# Sixty-odd side chains aside: reading a nanobody's interface with acylphosphatase

The surface this nanobody covers on Desulfovibrio acylphosphatase consists mainly of two helical stretches and their adjoining loops, where greasy side chains lie among acidic ones.

Target: MNTGCRCIISGIVQGVGFRYWTRDAARALHLEGWVRNLPDGTVELEAFGPEDSLRALQDLLHEGPPYSRVTKVQCVPCPPPDHSSGNLSMAGSPSSGGSARFIIRA

Starting nanobody: EVQLQASGGGLVQAGGSLRLSCAASRSLGSFVVMGWYRQAPGKQRELVASILKTGSTEYPDSVKGRFAISRDNAENTVYLQMNSLKPEDTAVYYCNTISLSGEMFWGQGTQVTVSS

Structure prediction before any mutation:
């Protein structure tokens, strides 16, 4: 069952490889989405995929990579991308669960 | 410290099968997810199979129905059964794990070559 979440991670989470670690973890969990730094020092992400993969990601986010210090993880459910609406910029590229669907965003 | 030792690669004709093994130096119960990746020359590394601690598995469409990931907790080993191999499956295959503490570990690559 596929669902989605949007998370804000607080702590010592910028400048410690957090975004790259999150991308690699999400890709290993077969999740789509993105991660970025916010100007306030937090990290923001959206992730979509199987429910147990999202739960595993949330658990990992509480740990973070080495040299990070995570003080808070705030996640809310969010709907997955709506493929049927036609409003999304779908390039027509077939994706079979490819790891390139989780990216670091500016 | 986790050591991952991948083995089982080799040369095989198209339509053949191989089984890759990845032996871990730690109990598999200490990992959130274990997976197999591959990288062909000039291409980016891609996930081809994953198994979560819960036992759930995921595959990209390019290998779904042909590849199967499994594990043996008593032997601390993760397997990739590859059937109906095609020349486009030629790559170096790597195993990877993410521990409960968030650390990521990679095994050495094992070459798989599928001749037409």
């Amino acid at each position: 069952m596929n669902t989605g979440c949007r998370c804000i991670i607080s702590g010592i989470v910028q400048g410690v490889g957090f975004r790259y670690w999150t991308r690699d973890a999400a890709r290993a969990l077969h999740l789509e989405g993105w991660v970025r730094n916010l100007p306030d020092g937090t990290v923001e992400l959206e992730a979509f995929g199987p429910e147990d993969s999202l739960r595993a990601l949330q658990d990992l986010l509480h740990e973070g990579p080495p040299y990070s210090r995570v003080t808070k993880v705030q996640c809310v459910p969010c709907p997955p991308p709506d493929h049927s609406s036609g409003n999304l910029s779908m390039a027509g590229s077939p994706s079979s669960g490819g790891s390139a669907r989780f990216i670091i965003r500016a | 410290e986790v050591q991952l030792q991948a083995s089982g690669g080799g040369l095989v004709q198209a339509g053949g099968s191989l089984r890759l093994s990845c032996a871990a130096s730690r109990s598999l119960g200490s990992f959130v997810v274990m997976g197999w990746y591959r990288q062909a020359p000039g291409k980016q590394r891609e996930l081809v199979a994953s198994i979560l601690k819960t036992g759930s598995t995921e595959y990209p469409d390019s290998v779904k129905g042909r590849f199967a990931i499994s594990r043996d907790n008593a032997e601390n080993t993760v397997y990739l059964q590859m059937n109906s191999l095609k020349p486009e499956d030629t790559a170096v295959y790597y195993c990877n794990t993410i521990s409960l503490s968030g650390e990521m570990f990679w095994g050495q690559g094992t070459q798989v070559t599928v001749s037409s």

Numbering runs sequentially along each chain, with no antibody scheme. All structures and outcomes here come from computational prediction and scoring of the interface, not from measurement. Each step places replacements on the template, the best design so far.

## E58L and S101R

Q: The binder's E58, in CDR2, rests on target H30 and P50, while S101 in CDR3 grazes target E63 and G64. How do leucine and arginine fare?

A: The pair is predicted to be helpful and enters the template. L58 lies against target L29 and H30, plausibly suiting that partly greasy patch, while R101 remains peripheral. Binder S50 also gains a hydrogen bond to the backbone of target A28.

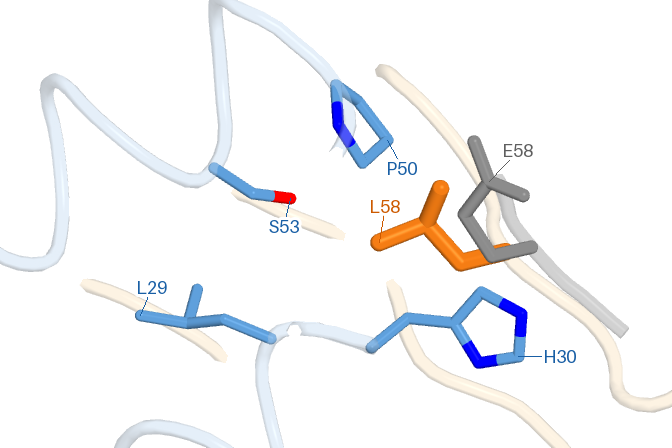
E58L beside target L29, H30, P50 and S53, with the old side chain gray, the new one orange and target residues blue. Each close-up shows one of several predicted models, with close polar atoms joined by dashes; some don't hold up in repeat predictions, and the text doesn't count them.

## V32Q, K53L, T54S and L58H

Q: Binder V32, in CDR1, touches target A56 and L60. In CDR2, K53 has no steady partner, T54 hydrogen-bonds to target D52, and L58 meets target L29 and H30. What does replacing all four do?

A: The result is superior by the score and becomes the template. Q32 keeps valine's partners, L53 stays free and S54 loses its bond. H58 contacts target H30 and P50 and hydrogen-bonds to D52 and S53, which may compensate.

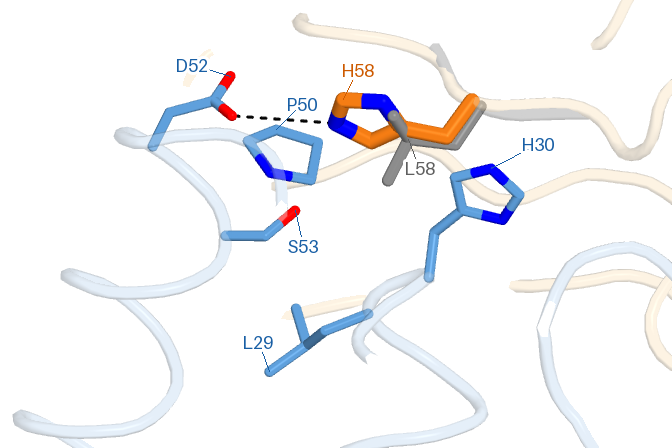
L58H with target L29, H30, P50, D52 and S53.

## H58S, L100Y, E103V and M104D

Q: Alongside binder H58 and its hydrogen bonds, this step changes CDR3: L100 brushes target L60 and E63, E103 has no steady partner, and M104 covers target W21, D24 and A25. What happens?

A: The set is predicted to be very harmful, with no reliable placement, and is dropped. One suspect is D104, which would bring negative charge near target D24.

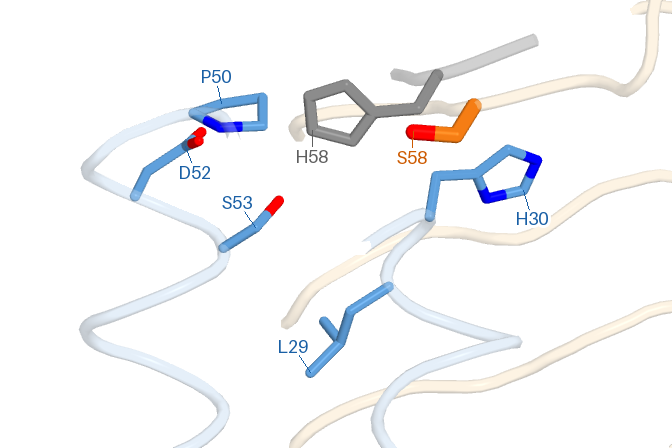
H58S with target L29, H30, P50, D52 and S53.

## L52N and I98Y

Q: Binder L52 in CDR2 leans on target L29 and D52, and I98 in CDR3 on target A25 and L60. How do more polar side chains do?

A: They are far inferior by the score, so the template stands. The complex cannot be modelled confidently. Asparagine may lose greasy contact, or tyrosine may crowd the helices.

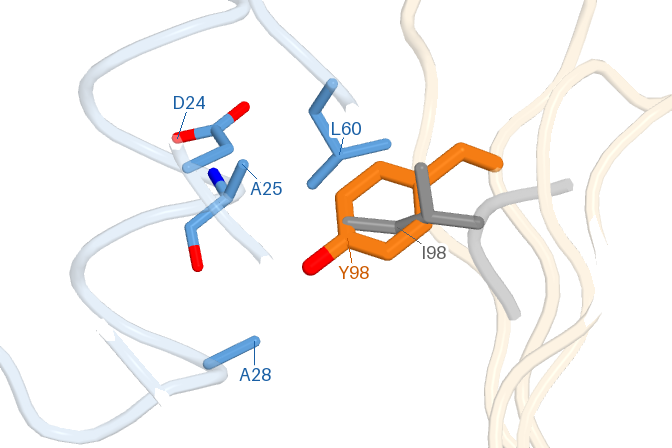
I98Y with target D24, A25, A28 and L60.

## V33I, L52W, L100I and E103V

Q: Binder V33 in CDR1 sits on target A28 and L29, near L52; L100 and E103 contribute little contact. What comes of these hydrophobic replacements?

A: The variant is predicted to bind much more weakly and is discarded. Its position is uncertain, but enlarging both neighbours of target L29 could overfill that space.

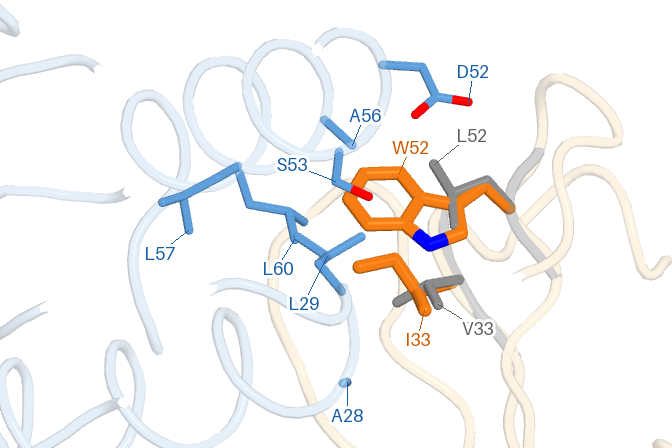
L52W and V33I laid onto the earlier pose, near target A28, L29, D52 and A56.

## S50I, H58W, R101L and E103W

Q: Binder S50 bonds to target A28, H58 bonds to target D52 and S53, R101 skims target E63 and G64, and E103 is free. What if all become hydrophobic?

A: The prediction is strongly harmful, and the template stays. The nanobody docks differently: I50 meets target L29, W58 moves to A56, D59 and L60, and W103 reaches G97 and G98. Lost CDR2 hydrogen bonds may explain the move.

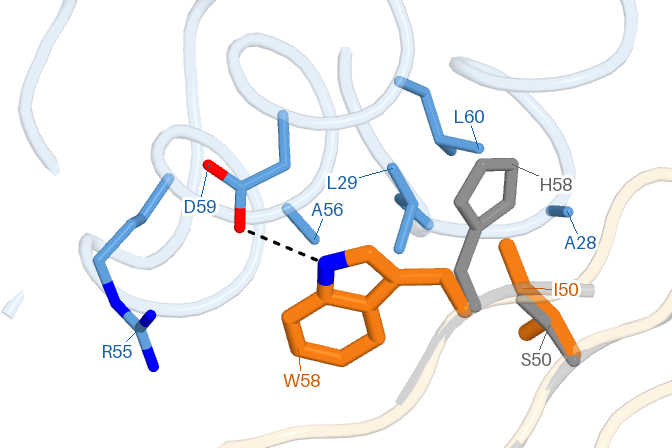
H58W and S50I near target L29, A56, D59 and L60, with the old binder laid onto the new pose.

## R101H and G102M

Q: Binder R101 lightly touches target E63 and G64, and the backbone of G102 hydrogen-bonds to target W21. How do histidine and methionine compare?

A: They are much inferior by the score and are not kept. H101 bonds to target E63, and M102 touches W21, T22, L60, G64 and P65. However, binder M104 loses target A25, so the added bulk may disturb the loop's seating.

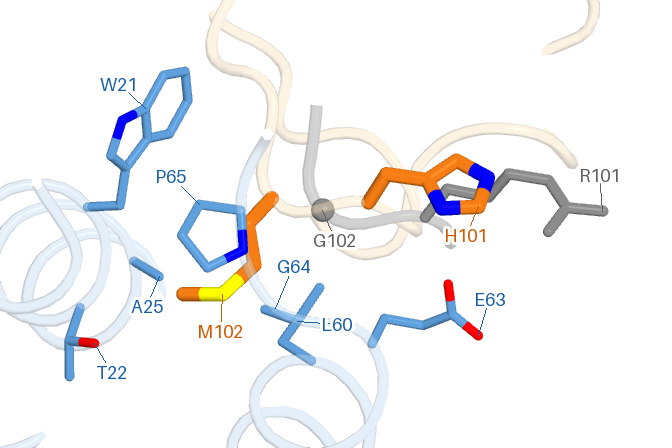
G102M and R101H with target W21, T22, L60, E63, G64 and P65.

## Q32Y, H58L, R101K and E103R

Q: Binder Q32 lies on target A56 and L60, H58 bonds to target D52 and S53, and R101 and E103 remain marginal. Where does this combination lead?

A: Binding is predicted to weaken, leaving the template in place. The pose shifts, with Y32 bonding to target D59, L58 touching H30, G98 and S99, and R103 meeting E63. Binder L52 and S56 lose target D52, and G102 loses target W21, which probably outweighs the gains.

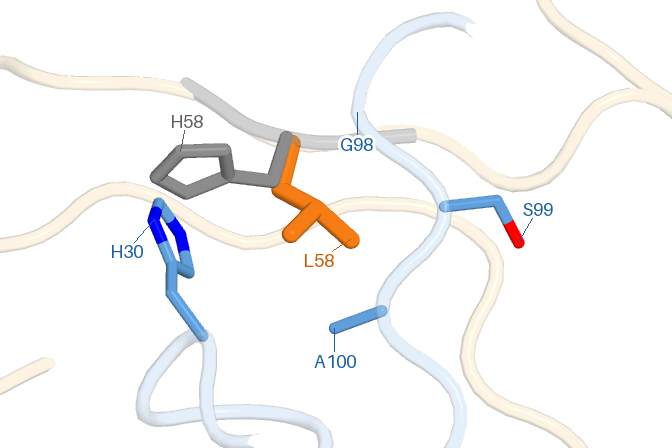
H58L near target H30, G98, S99 and A100, with the old binder laid onto the new pose.

## V33D, L52R, S99A and R101H

Q: Binder V33 and L52 share target L29, while S99 grazes target L60 and R101 grazes E63. What follows from a set that puts charges at 33 and 52?

A: It is predicted to be very harmful and is set aside. No dependable complex emerges, perhaps because burying charges against a leucine is costly.

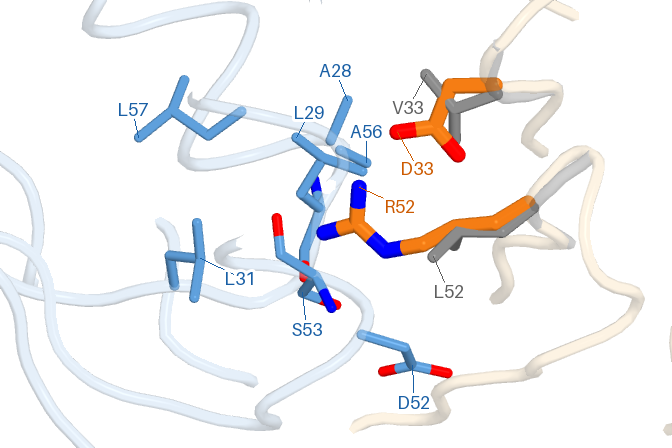
L52R and V33D laid onto the earlier pose, near target A28, L29 and D52.

## S50D, L52G, H58N and L100F

Q: Binder S50, L52 and H58 span the target from A28 to S53, and L100 skims target L60. How does this reworking fare?

A: Far weaker binding is predicted, with no trustworthy pose, so the template holds. Glycine would leave target L29 less covered, and aspartate cannot normally donate a hydrogen bond as serine does.

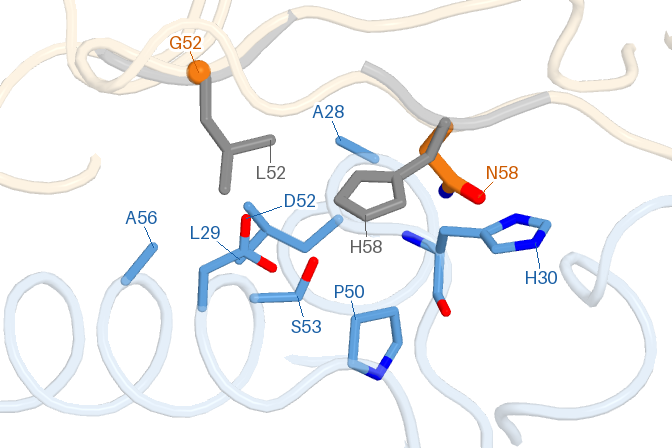
H58N and L52G laid onto the earlier pose, near target L29, H30, P50 and D52.

## S56T, S99T, L100S and G102F

Q: Binder S56 in CDR2 hydrogen-bonds to target D52, S99 and L100 brush target L60, and G102 bonds to target W21. What do these replacements bring?

A: The design is far inferior by the score and is dropped. In a different pose, F102 covers target W21, D24, A25 and L60, while the other new residues lack steady partners. The ring may displace CDR3.

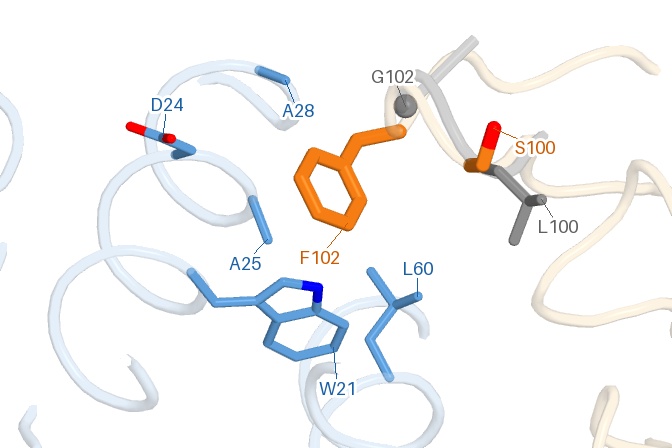
G102F and L100S near target W21, D24, A25 and L60, with the old binder laid onto the new pose.

## Q32M, S50Y, L52G and M104R

Q: Binder Q32, S50, L52 and M104 touch target L60, A28, L29 and W21, respectively. What happens when all change together?

A: The predicted harm is large, and the template stays. Without a credible pose, and with so much of the interface altered, the cause cannot be assigned.

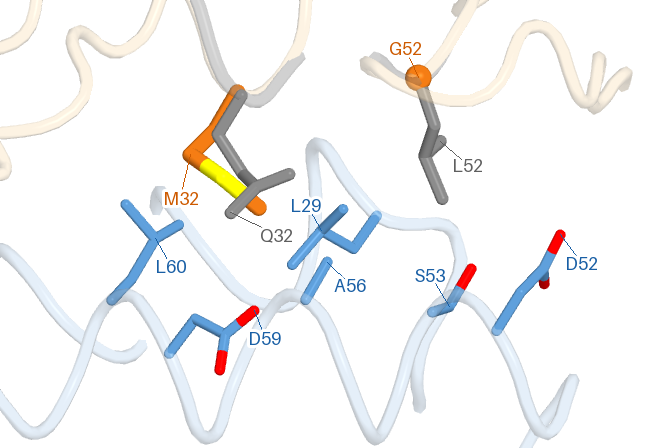
Q32M and L52G laid onto the earlier pose, near target L29, D52, A56 and L60.

## S56T, Y59M, R101K and G102R

Q: Binder S56 and G102 bond to target D52 and W21, while Y59 and R101 just reach target H30 and E63. How does this set compare?

A: It is predicted to bind far more weakly and is not kept. The placement is unreliable, though arginine, like methionine and phenylalanine, may be too large for position 102.

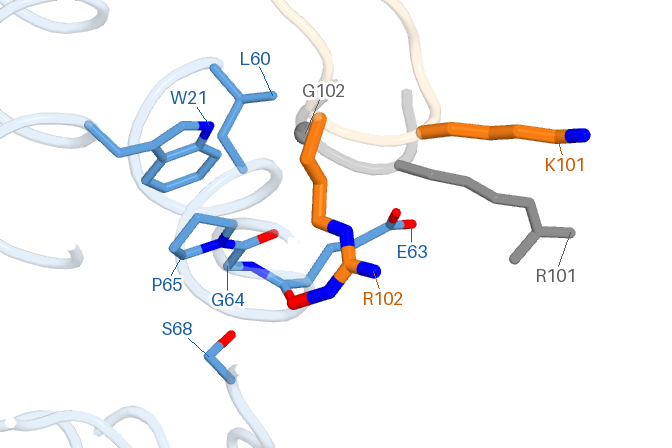
G102R and R101K with target W21, L60, E63, G64 and P65.

## T57L, H58L, E103R and M104F

Q: Binder T57 and E103 lack steady partners, H58 bonds to target D52 and S53, and M104 covers target W21, D24 and A25. What do these replacements do?

A: The variant is predicted to bind more tightly and becomes the template. L57 stays free, L58 lies on target L29, H30 and P50, R103 meets P66, and F104 keeps methionine's partners. Binder R101 now forms a salt bridge with target E63.

An aromatic ring beside target W21 and a more positive loop may both help. H58L and E103R also appeared in an inferior design, so their companions evidently matter.

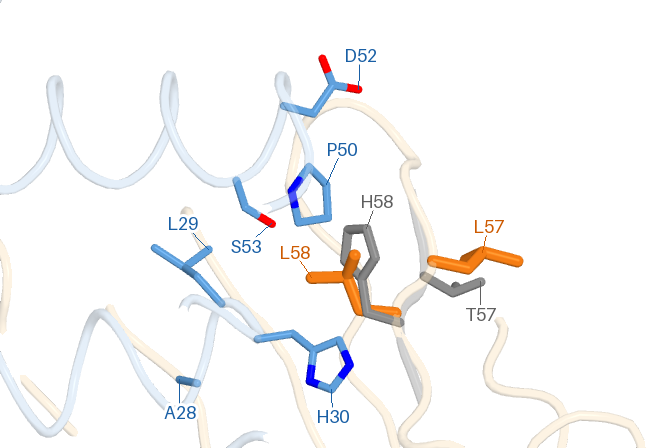
H58L and T57L with target L29, H30, P50, D52 and S53.

## S50Y, L52V, S99I and R101K

Q: Binder S50 bonds to target A28, L52 touches L29 and D52, S99 grazes L60, and R101 pairs with E63. How does this step turn out?

A: It is much inferior by the score, gives no convincing pose and is discarded. Tyrosine may crowd target A28, and valine may fall short of leucine's reach.

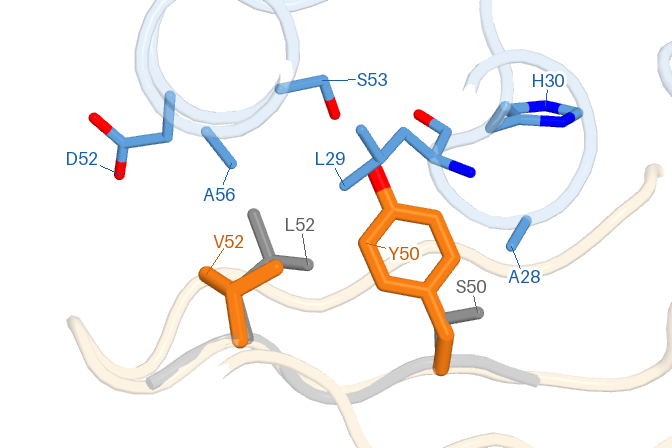
L52V and S50Y laid onto the earlier pose, near target A28, L29, H30 and D52.

## S54F and L58I

Q: Binder S54 hardly meets target D52, and L58 rests on target L29, H30 and P50. What do phenylalanine and isoleucine change?

A: The pair is predicted to be harmless but no real gain, so the template stays. F54 finds no steady partner, and I58 keeps target L29 and H30, suggesting some tolerance at this edge.

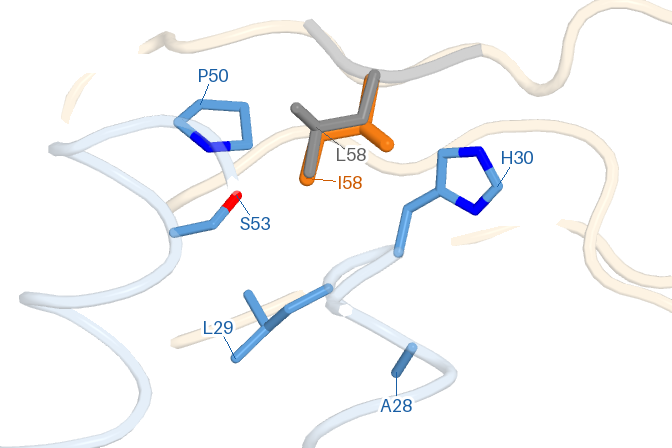
L58I with target A28, L29, H30, P50 and S53.

## What this target wants

The best design is far superior to the start by the score and has a confidently predicted interface. It carries V32Q, K53L, T54S, T57L, E58L, S101R, E103R and M104F.

Best design: EVQLQASGGGLVQAGGSLRLSCAASRSLGSFQVMGWYRQAPGKQRELVASILLSGSLLYPDSVKGRFAISRDNAENTVYLQMNSLKPEDTAVYYCNTISLRGRFFWGQGTQVTVSS

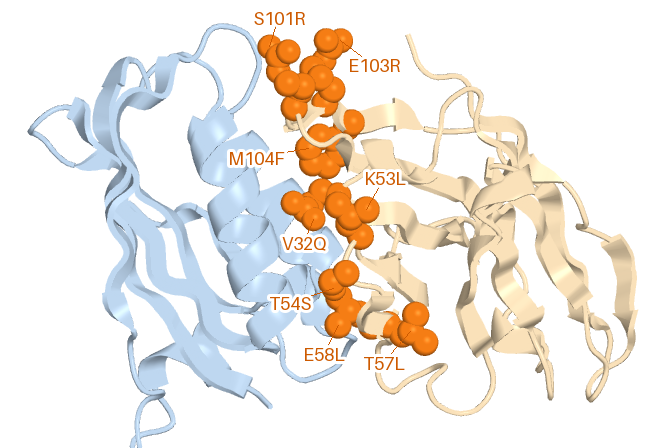
The whole complex, with the target pale blue, the binder pale orange and side chains that differ from the start as orange spheres.

Since replacements always came in groups, single-position lessons are inferences. The predictions favor medium-sized greasy binder residues: V33, L52 and L58 around target L29, and I98 against target A25 and L60. Binder Q32 covers target A56 and L60, and F104 lies on target W21. Position 58 also accommodates histidine or isoleucine.

They favor small hydrogen-bonding serines at binder 50 and 56, facing target A28 and D52, plus arginine at 101 for target E63 and glycine at 102 beside target W21.

The changes to avoid are replacing binder L52, adding bulk or charge at 50, enlarging G102 and putting charge at 33 or 104. Every design containing one of these is predicted to bind much more weakly.